A nanobody on a methionine-rich patch of a folate pathway enzyme

A methionine sits in the middle of this binding site, on a helix that carries more methionines beside it. Their flexible, greasy side chains make a pliable surface, edged by charged residues. The target is 2-amino-4-hydroxy-6-hydroxymethyldihydropteridine diphosphokinase from an uncultured Duncaniella species, possibly just one domain of it.

Target sequence: MVVFLNIGSNCGDRLRFIEMAVERLRLALPGRYVVSKVFESEPWGFESANRFMNVGVGVRTEREYDPLEVLEITQGVQREIDDAPHRDASGGYVDRTIDIDIIMVDDVRMVTPRLTLPHPRMGEREFVMVPLMENMKQLKCCD

Starting nanobody: DVQLQASGGGSVQAGGSLRLSCVASQNDLADFLIGWYRQVPGSQRERVALIVLRVIQYAGSVEGRFTISRDNAKNSIYLQMNNLKPEDSAVYYCRAVYGGVYWGQGTQVTVSS

Co-folded model of the target and the binder:
């Protein structure tokens, strides 16, 4: 089963937090991993001066998972690293230690209160699409 | 570098149809993540249709009316737009993702009521 994730951080040692997330994912979601180059972008629509770093992660899992199981795993890893609120009192985005999004799980299409696949906003986000293409190419090369 | 040429825009009355084409001149589009986007002045470009692997996403406002397709033999992607509405009026862009983001030149679509 092939899963594509996006991991973002905009506070603290951003690269280290992303690396920690990948290492924990390798244990919690075993498989063959490909990790994109870092995509760095500027914050929009909130008061933080911190730039985001994003990476794409592709994994060919050792076993089959229900997409909601994948969500529980990724949220578990995120909680182990990131305990800060993601929005301020005005509803604006705040700095994040880590944010793990599921982009795709094979060719699954689903809409549920907890998970929509493929990610509904992936097409509008360069920091998602560029790493995703890199991961897709890397996984094909290794098949 | 990737060169994208979009065409097929024009003026049409509401309820009409248009077919947009986007041609790559050098690279095999099968190696790219490909989509159609549109922009109204003063707004950001919005996704209209996107192909990722075997999955197609449409904007909710165009689902059931628009169809994205690919012809690998002609190295082209298409957007068939049926039952056009005045709110579909925009500049339409094709976009390819391959190591970076590449945009075609826009093609104007104008729908009169």

That central methionine is M129. Numbering runs sequentially along each chain, without an antibody scheme, and every residue named here from 104 upward is the target's, while lower numbers are the nanobody's. Each mutant is compared with the parent, the best design so far. All structures and outcomes are model predictions, and experiments could tell a different story.

The first mutant combines Q57->Y in CDR2 with V101->H in CDR3. Q57 hydrogen bonds to the target's H119 backbone and rests on M122, while V101 lies against E126. Predicted affinity is far lower, and the model cannot place the nanobody reliably. Either new ring may fit poorly, but the pair cannot be separated.

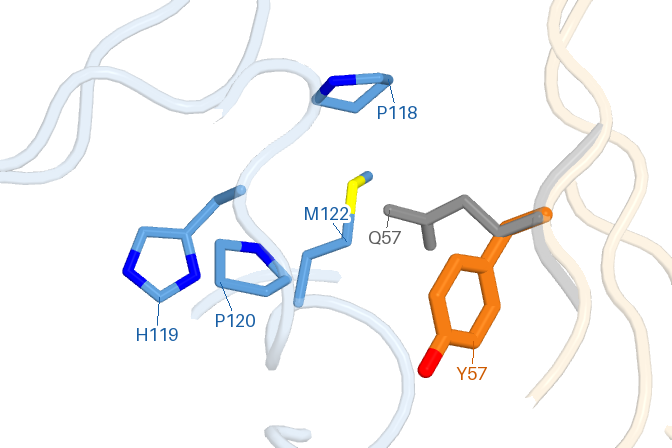
Q57->Y overlaid on the parent's pose near H119 and M122, with the old side chain gray, the new one orange and target residues blue. These views use one predicted model apiece and draw its polar contacts as dashes; the text follows the consensus of the predictions, so the two can differ.

Next come L33->P in CDR1 and L53->F in CDR2. L33 nestles among M129, L132, M133 and M136, and L53 also touches M136. The mutant ranks far worse, with no dependable binding mode. Proline could distort CDR1, or phenylalanine could crowd M136.

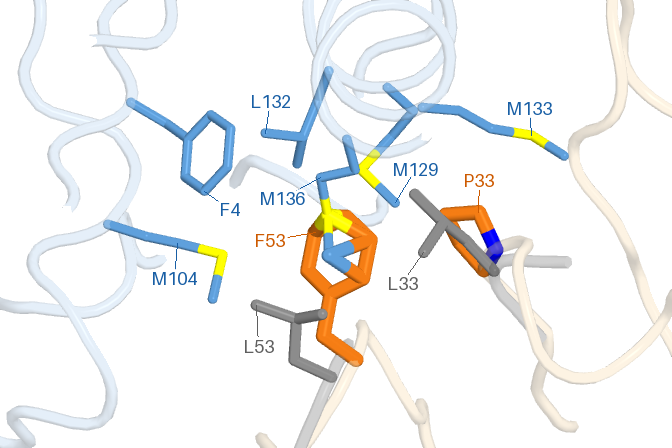
L33->P and L53->F with the target's M129, L132, M133 and M136.

L53->R and Q57->T both alter CDR2, replacing the leucine on M136 and the glutamine at H119 and M122. This mutant comes out far ahead in the prediction and becomes the parent. R53 still touches M136, and adds a salt bridge to D107 and a hydrogen bond to the D106 backbone. T57 settles on P118. Elsewhere, R95 gains a salt bridge to E126, while L33 leaves L132 and M136 and L50 leaves M129. Arginine plausibly suits this acidic edge, though threonine may deserve some or all of the credit.

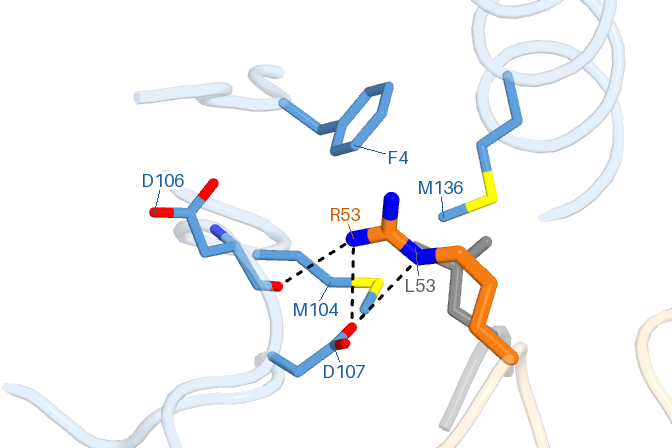
L53->R beside the target's D106, D107 and M136.

F32->Y adds a hydroxyl to a CDR1 ring that only grazes M133. The ranking is essentially unchanged, and the parent stays. Tyrosine grazes M133 too, so the hydroxyl apparently finds no partner.

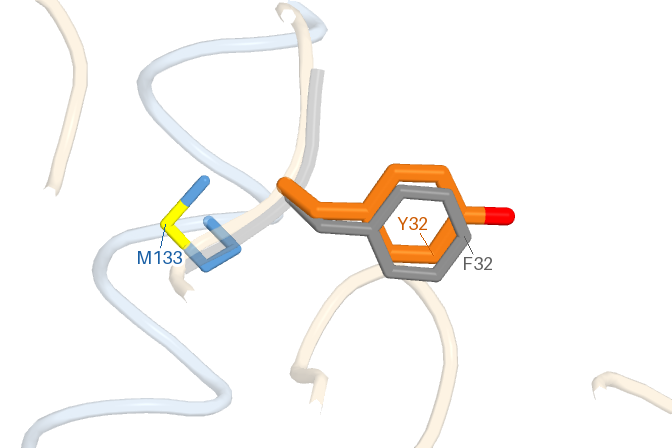
F32->Y beside the target's M133.

L33->V shortens the leucine, which now lies on M129 and M133. The mutant underperforms badly in silico and has no trustworthy pose. Valine branches closer to the backbone, which might sit awkwardly in this loop, but there are no contacts to confirm that.

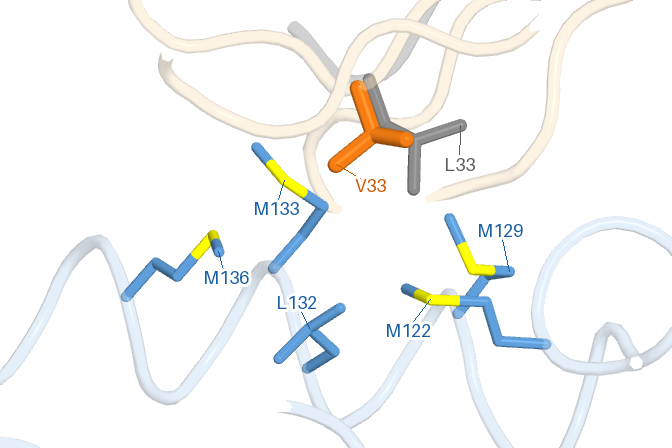
L33->V among the target's M129, M133 and M136.

V55->E is paired with R95->H. In CDR2, V55 sits against M104, D107, R109 and P118; in CDR3, R95 hydrogen bonds to the G123 backbone and pairs with E126. Predicted affinity is much lower, and the placement becomes uncertain. Glutamate would bring negative charge into a partly greasy spot beside D107, and histidine lacks arginine's reach and dependable charge. Either could be responsible.

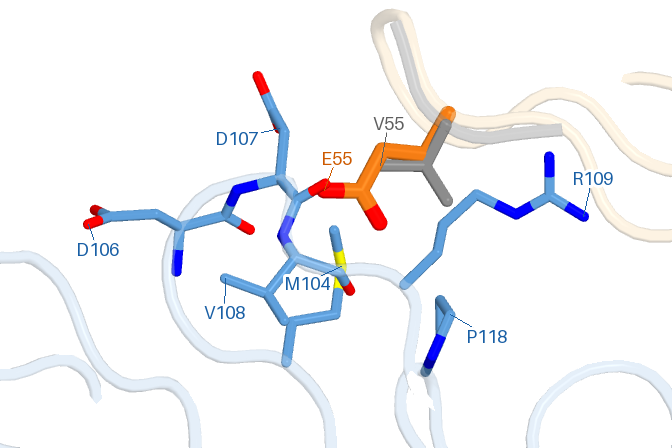
V55->E overlaid on the parent's pose near M104, D107, R109 and P118.

Y98->A removes a CDR3 ring that leans on K137. The mutant ranks better and takes over as parent. Alanine only brushes V130 and M133, and L50 slips off M122. No new contact explains the gain; perhaps the tyrosine was awkward to accommodate at this edge.

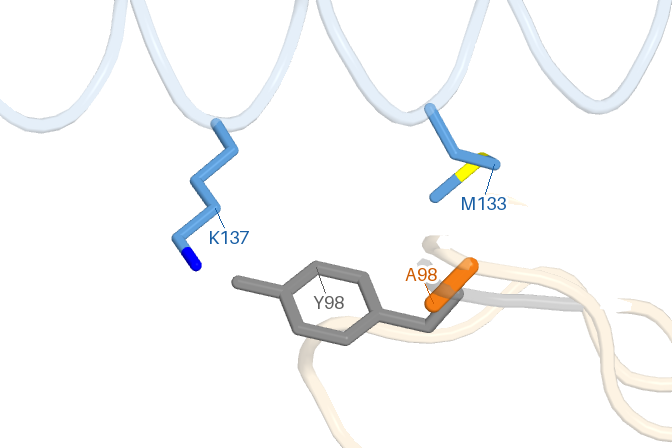
Y98->A near the target's M133 and K137.

D31->Y and V55->P replace a CDR1 aspartate that forms a salt bridge with K140 and the valine on M104, D107 and P118. The result falls far behind in the prediction, without a reliable pose. Tyrosine gives up the charge pairing, and proline may bend CDR2 out of shape.

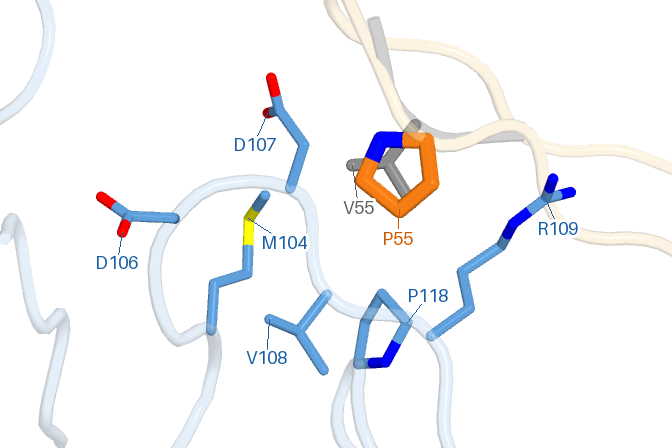
V55->P overlaid on the parent's pose near M104, D107 and P118.

D31->L with V101->S changes the partners of K140 and E126. This mutant ranks much worse. L31 makes no consistent contact with the target, and S101 hardly reaches E126. Losing the salt bridge, the valine's packing or both probably accounts for the drop.

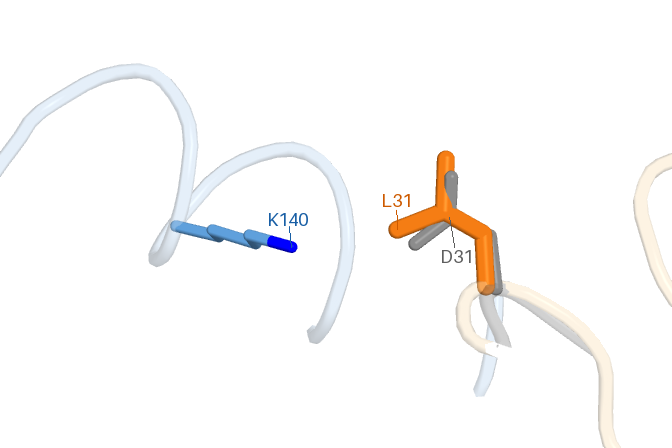
D31->L near the target's K140.

L33->P returns, now with I56->V in CDR2. L33 rests on M129 and M133, while I56 skims R109. The mutant underperforms in silico, so the parent stands. Both new residues keep those contacts, and F32, L50 and V52 gain packing on M133, M129 and M122, respectively. However, R53 loses its hydrogen bond to D106 and R95 its salt bridge to E126, which may outweigh the added packing.

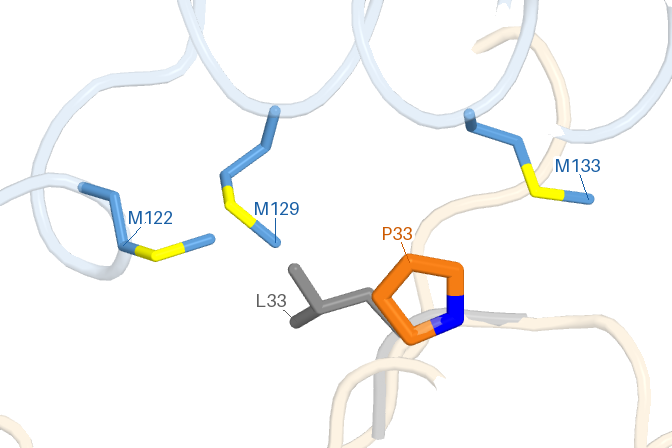
L33->P with the target's M122, M129 and M133.

L33->G and R53->G remove two side chains outright: the leucine on M129 and M133, and the arginine bonded to D106 and D107. Predicted affinity is higher, making this the new parent. The glycines barely reach M133 and M136, and R95 loses its salt bridge to E126. But L50 now packs against M122 and M129, and V52 against M122. The extra room or backbone freedom may let CDR2 settle onto the methionines, although neither glycine is tested alone.

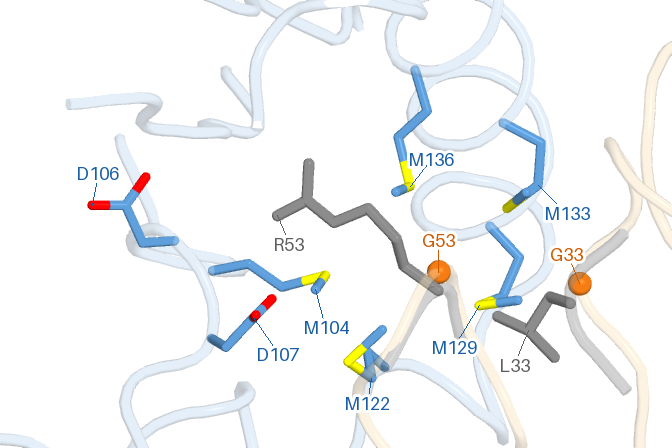
R53->G and L33->G with the target's D106, D107, M129, M133 and M136.

L50->F and A98->I enlarge the CDR2 leucine on M122 and M129 and the alanine brushing V130 and M133. The pair comes out well behind in the prediction. F50 keeps M129, but both it and V52 lose M122, and I98 finds no lasting contact. The rigid ring may disturb the packing around M122.

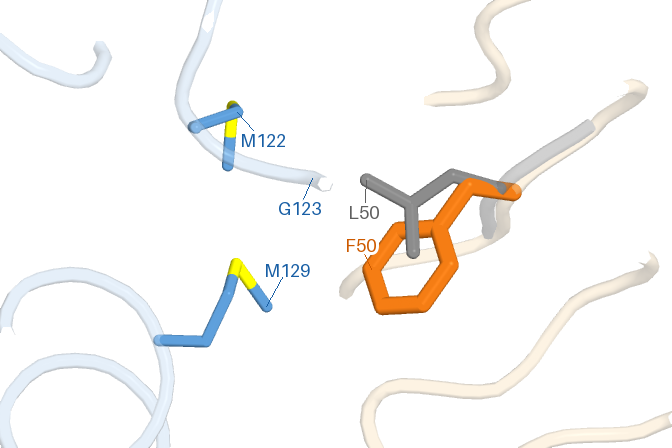
L50->F with the target's M122, G123 and M129.

G33->P and V55->N change the glycine near M133 and the valine on M104, D107 and P118. The mutant ranks far worse, and the model cannot settle on a pose. Proline restricts the backbone, while asparagine puts a polar group against methionine and proline; either could hurt.

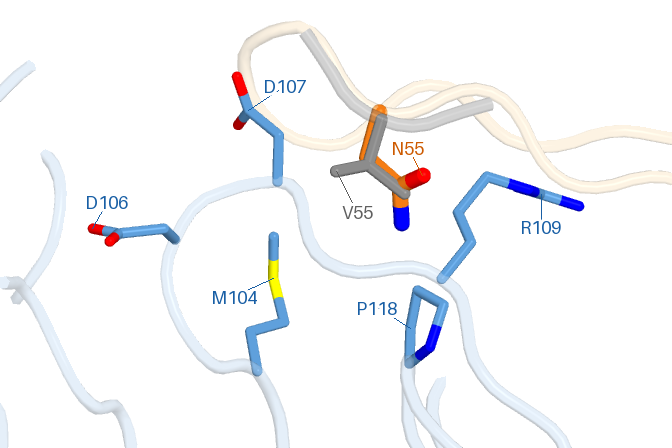
V55->N overlaid on the parent's pose near M104, D107 and P118.

A98->D puts a charge on the residue lightly touching V130 and M133. Predicted affinity holds about level, and alanine is kept. Aspartate also comes near E134 and K137 but forms no salt bridge, suggesting a peripheral position that tolerates a small charged group.

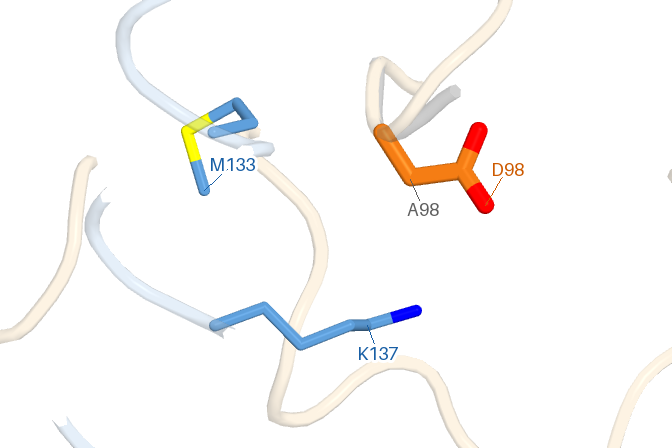
A98->D near the target's M133 and K137.

D31->G accompanies another L50->F, altering the partner of K140 and the leucine on M122 and M129. In silico, this mutant underperforms by a wide margin. G31 loses the salt bridge and only grazes M133. F50 lies on M122 and G123 but leaves M129, and V52 again loses M122. Phenylalanine seems unable to span the methionines as leucine does, though the missing aspartate may matter as well.

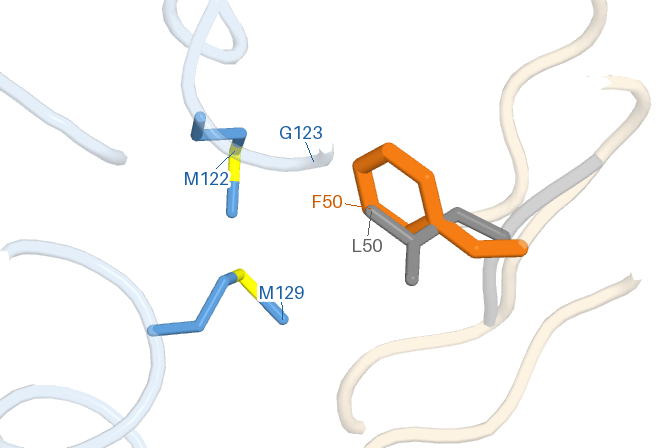
L50->F alongside the target's M122, G123 and M129.

G33->N is combined with R54->G. G33 is just within reach of M133, and R54 in CDR2 lies against D107 and forms a salt bridge with it. Predicted affinity is far lower, with no credible pose. Glycine cannot pair with D107, and asparagine may be unwelcome among the methionines.

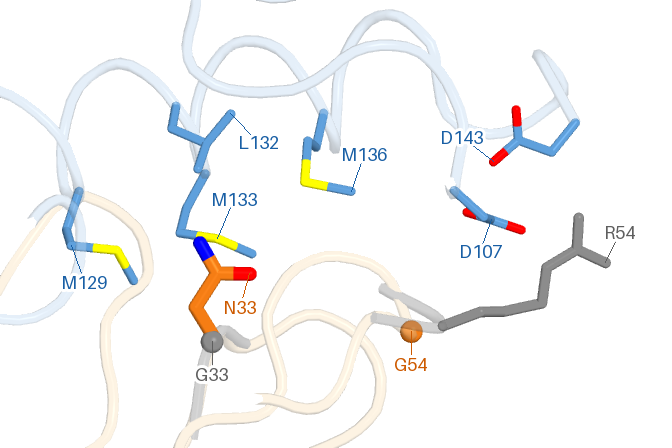
G33->N and R54->G overlaid on the parent's pose near D107, M129 and M133.

F32->Y is tried with G99->E in CDR3, at positions that skim M133 and V130. The mutant ranks about even with the parent, which is retained. Both faint contacts persist, although L50 loses M129. These side chains probably face mostly solvent.

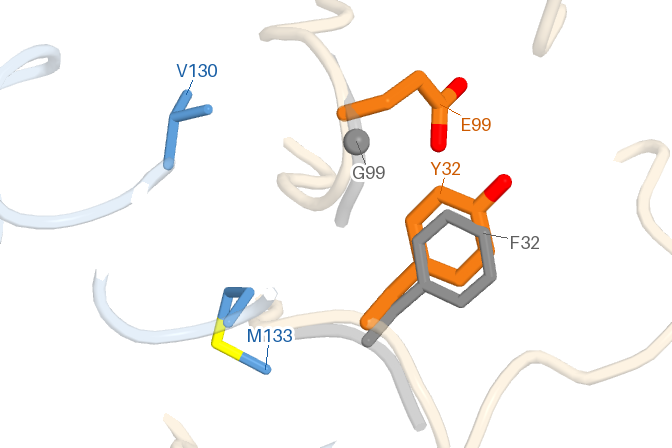
F32->Y and G99->E near the target's V130 and M133.

D31->R and G33->E replace the aspartate paired with K140 and the glycine beside M133. The mutant lands far behind in the prediction, and its placement is unreliable. Arginine would face a like charge, and glutamate would bring a charge to the greasy patch, so both are suspects.

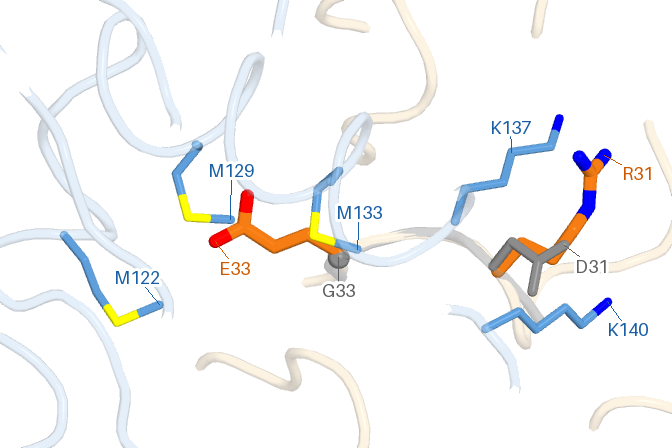
G33->E and D31->R overlaid on the parent's pose near M129, M133 and K140.

The best design overall carries L33->G, L53->G, Q57->T and Y98->A. It ranks far better than the starting nanobody, and its interface is predicted with confidence.

Final nanobody: DVQLQASGGGSVQAGGSLRLSCVASQNDLADFGIGWYRQVPGSQRERVALIVGRVITYAGSVEGRFTISRDNAKNSIYLQMNNLKPEDSAVYYCRAVAGGVYWGQGTQVTVSS

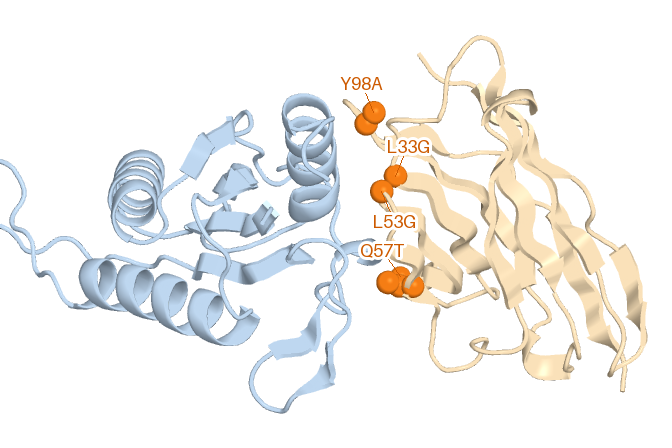
The final complex, with the target pale blue, the nanobody pale orange and side chains that differ from the start as orange spheres.

For this target, the predictions favor modest aliphatic side chains over the methionine patch. L50 covers M122 and M129, V52 reaches those along with M104 and M136, V55 sits on M104 and P118, and V97 meets M129, V130 and M133. T57 rests on P118 and V101 on E126. Around that core, the favored design pairs opposite charges: D31 with K140, R54 with D107 and framework R47 with E124. Framework Y37 and CDR3's R95 hydrogen bond to the G123 backbone, and the backbone of I56 bonds to R109. Several of these residues are never mutated, so their importance is inferred from the structure alone.

The predictions also favor glycines at 33 and 53, taken together, and a small residue at 98, while 32 and 99 tolerate the polar changes tried. Mutations to avoid include phenylalanine at 50, polar residues or proline at 55, valine, proline or polar residues at 33, and loss of the charges at 31, 54 or 95. Apart from valine at 33, these warnings come from paired mutations, so the blame is uncertain. The computed preference is for a compact hydrophobic face with matching charges at its rim and little extra bulk.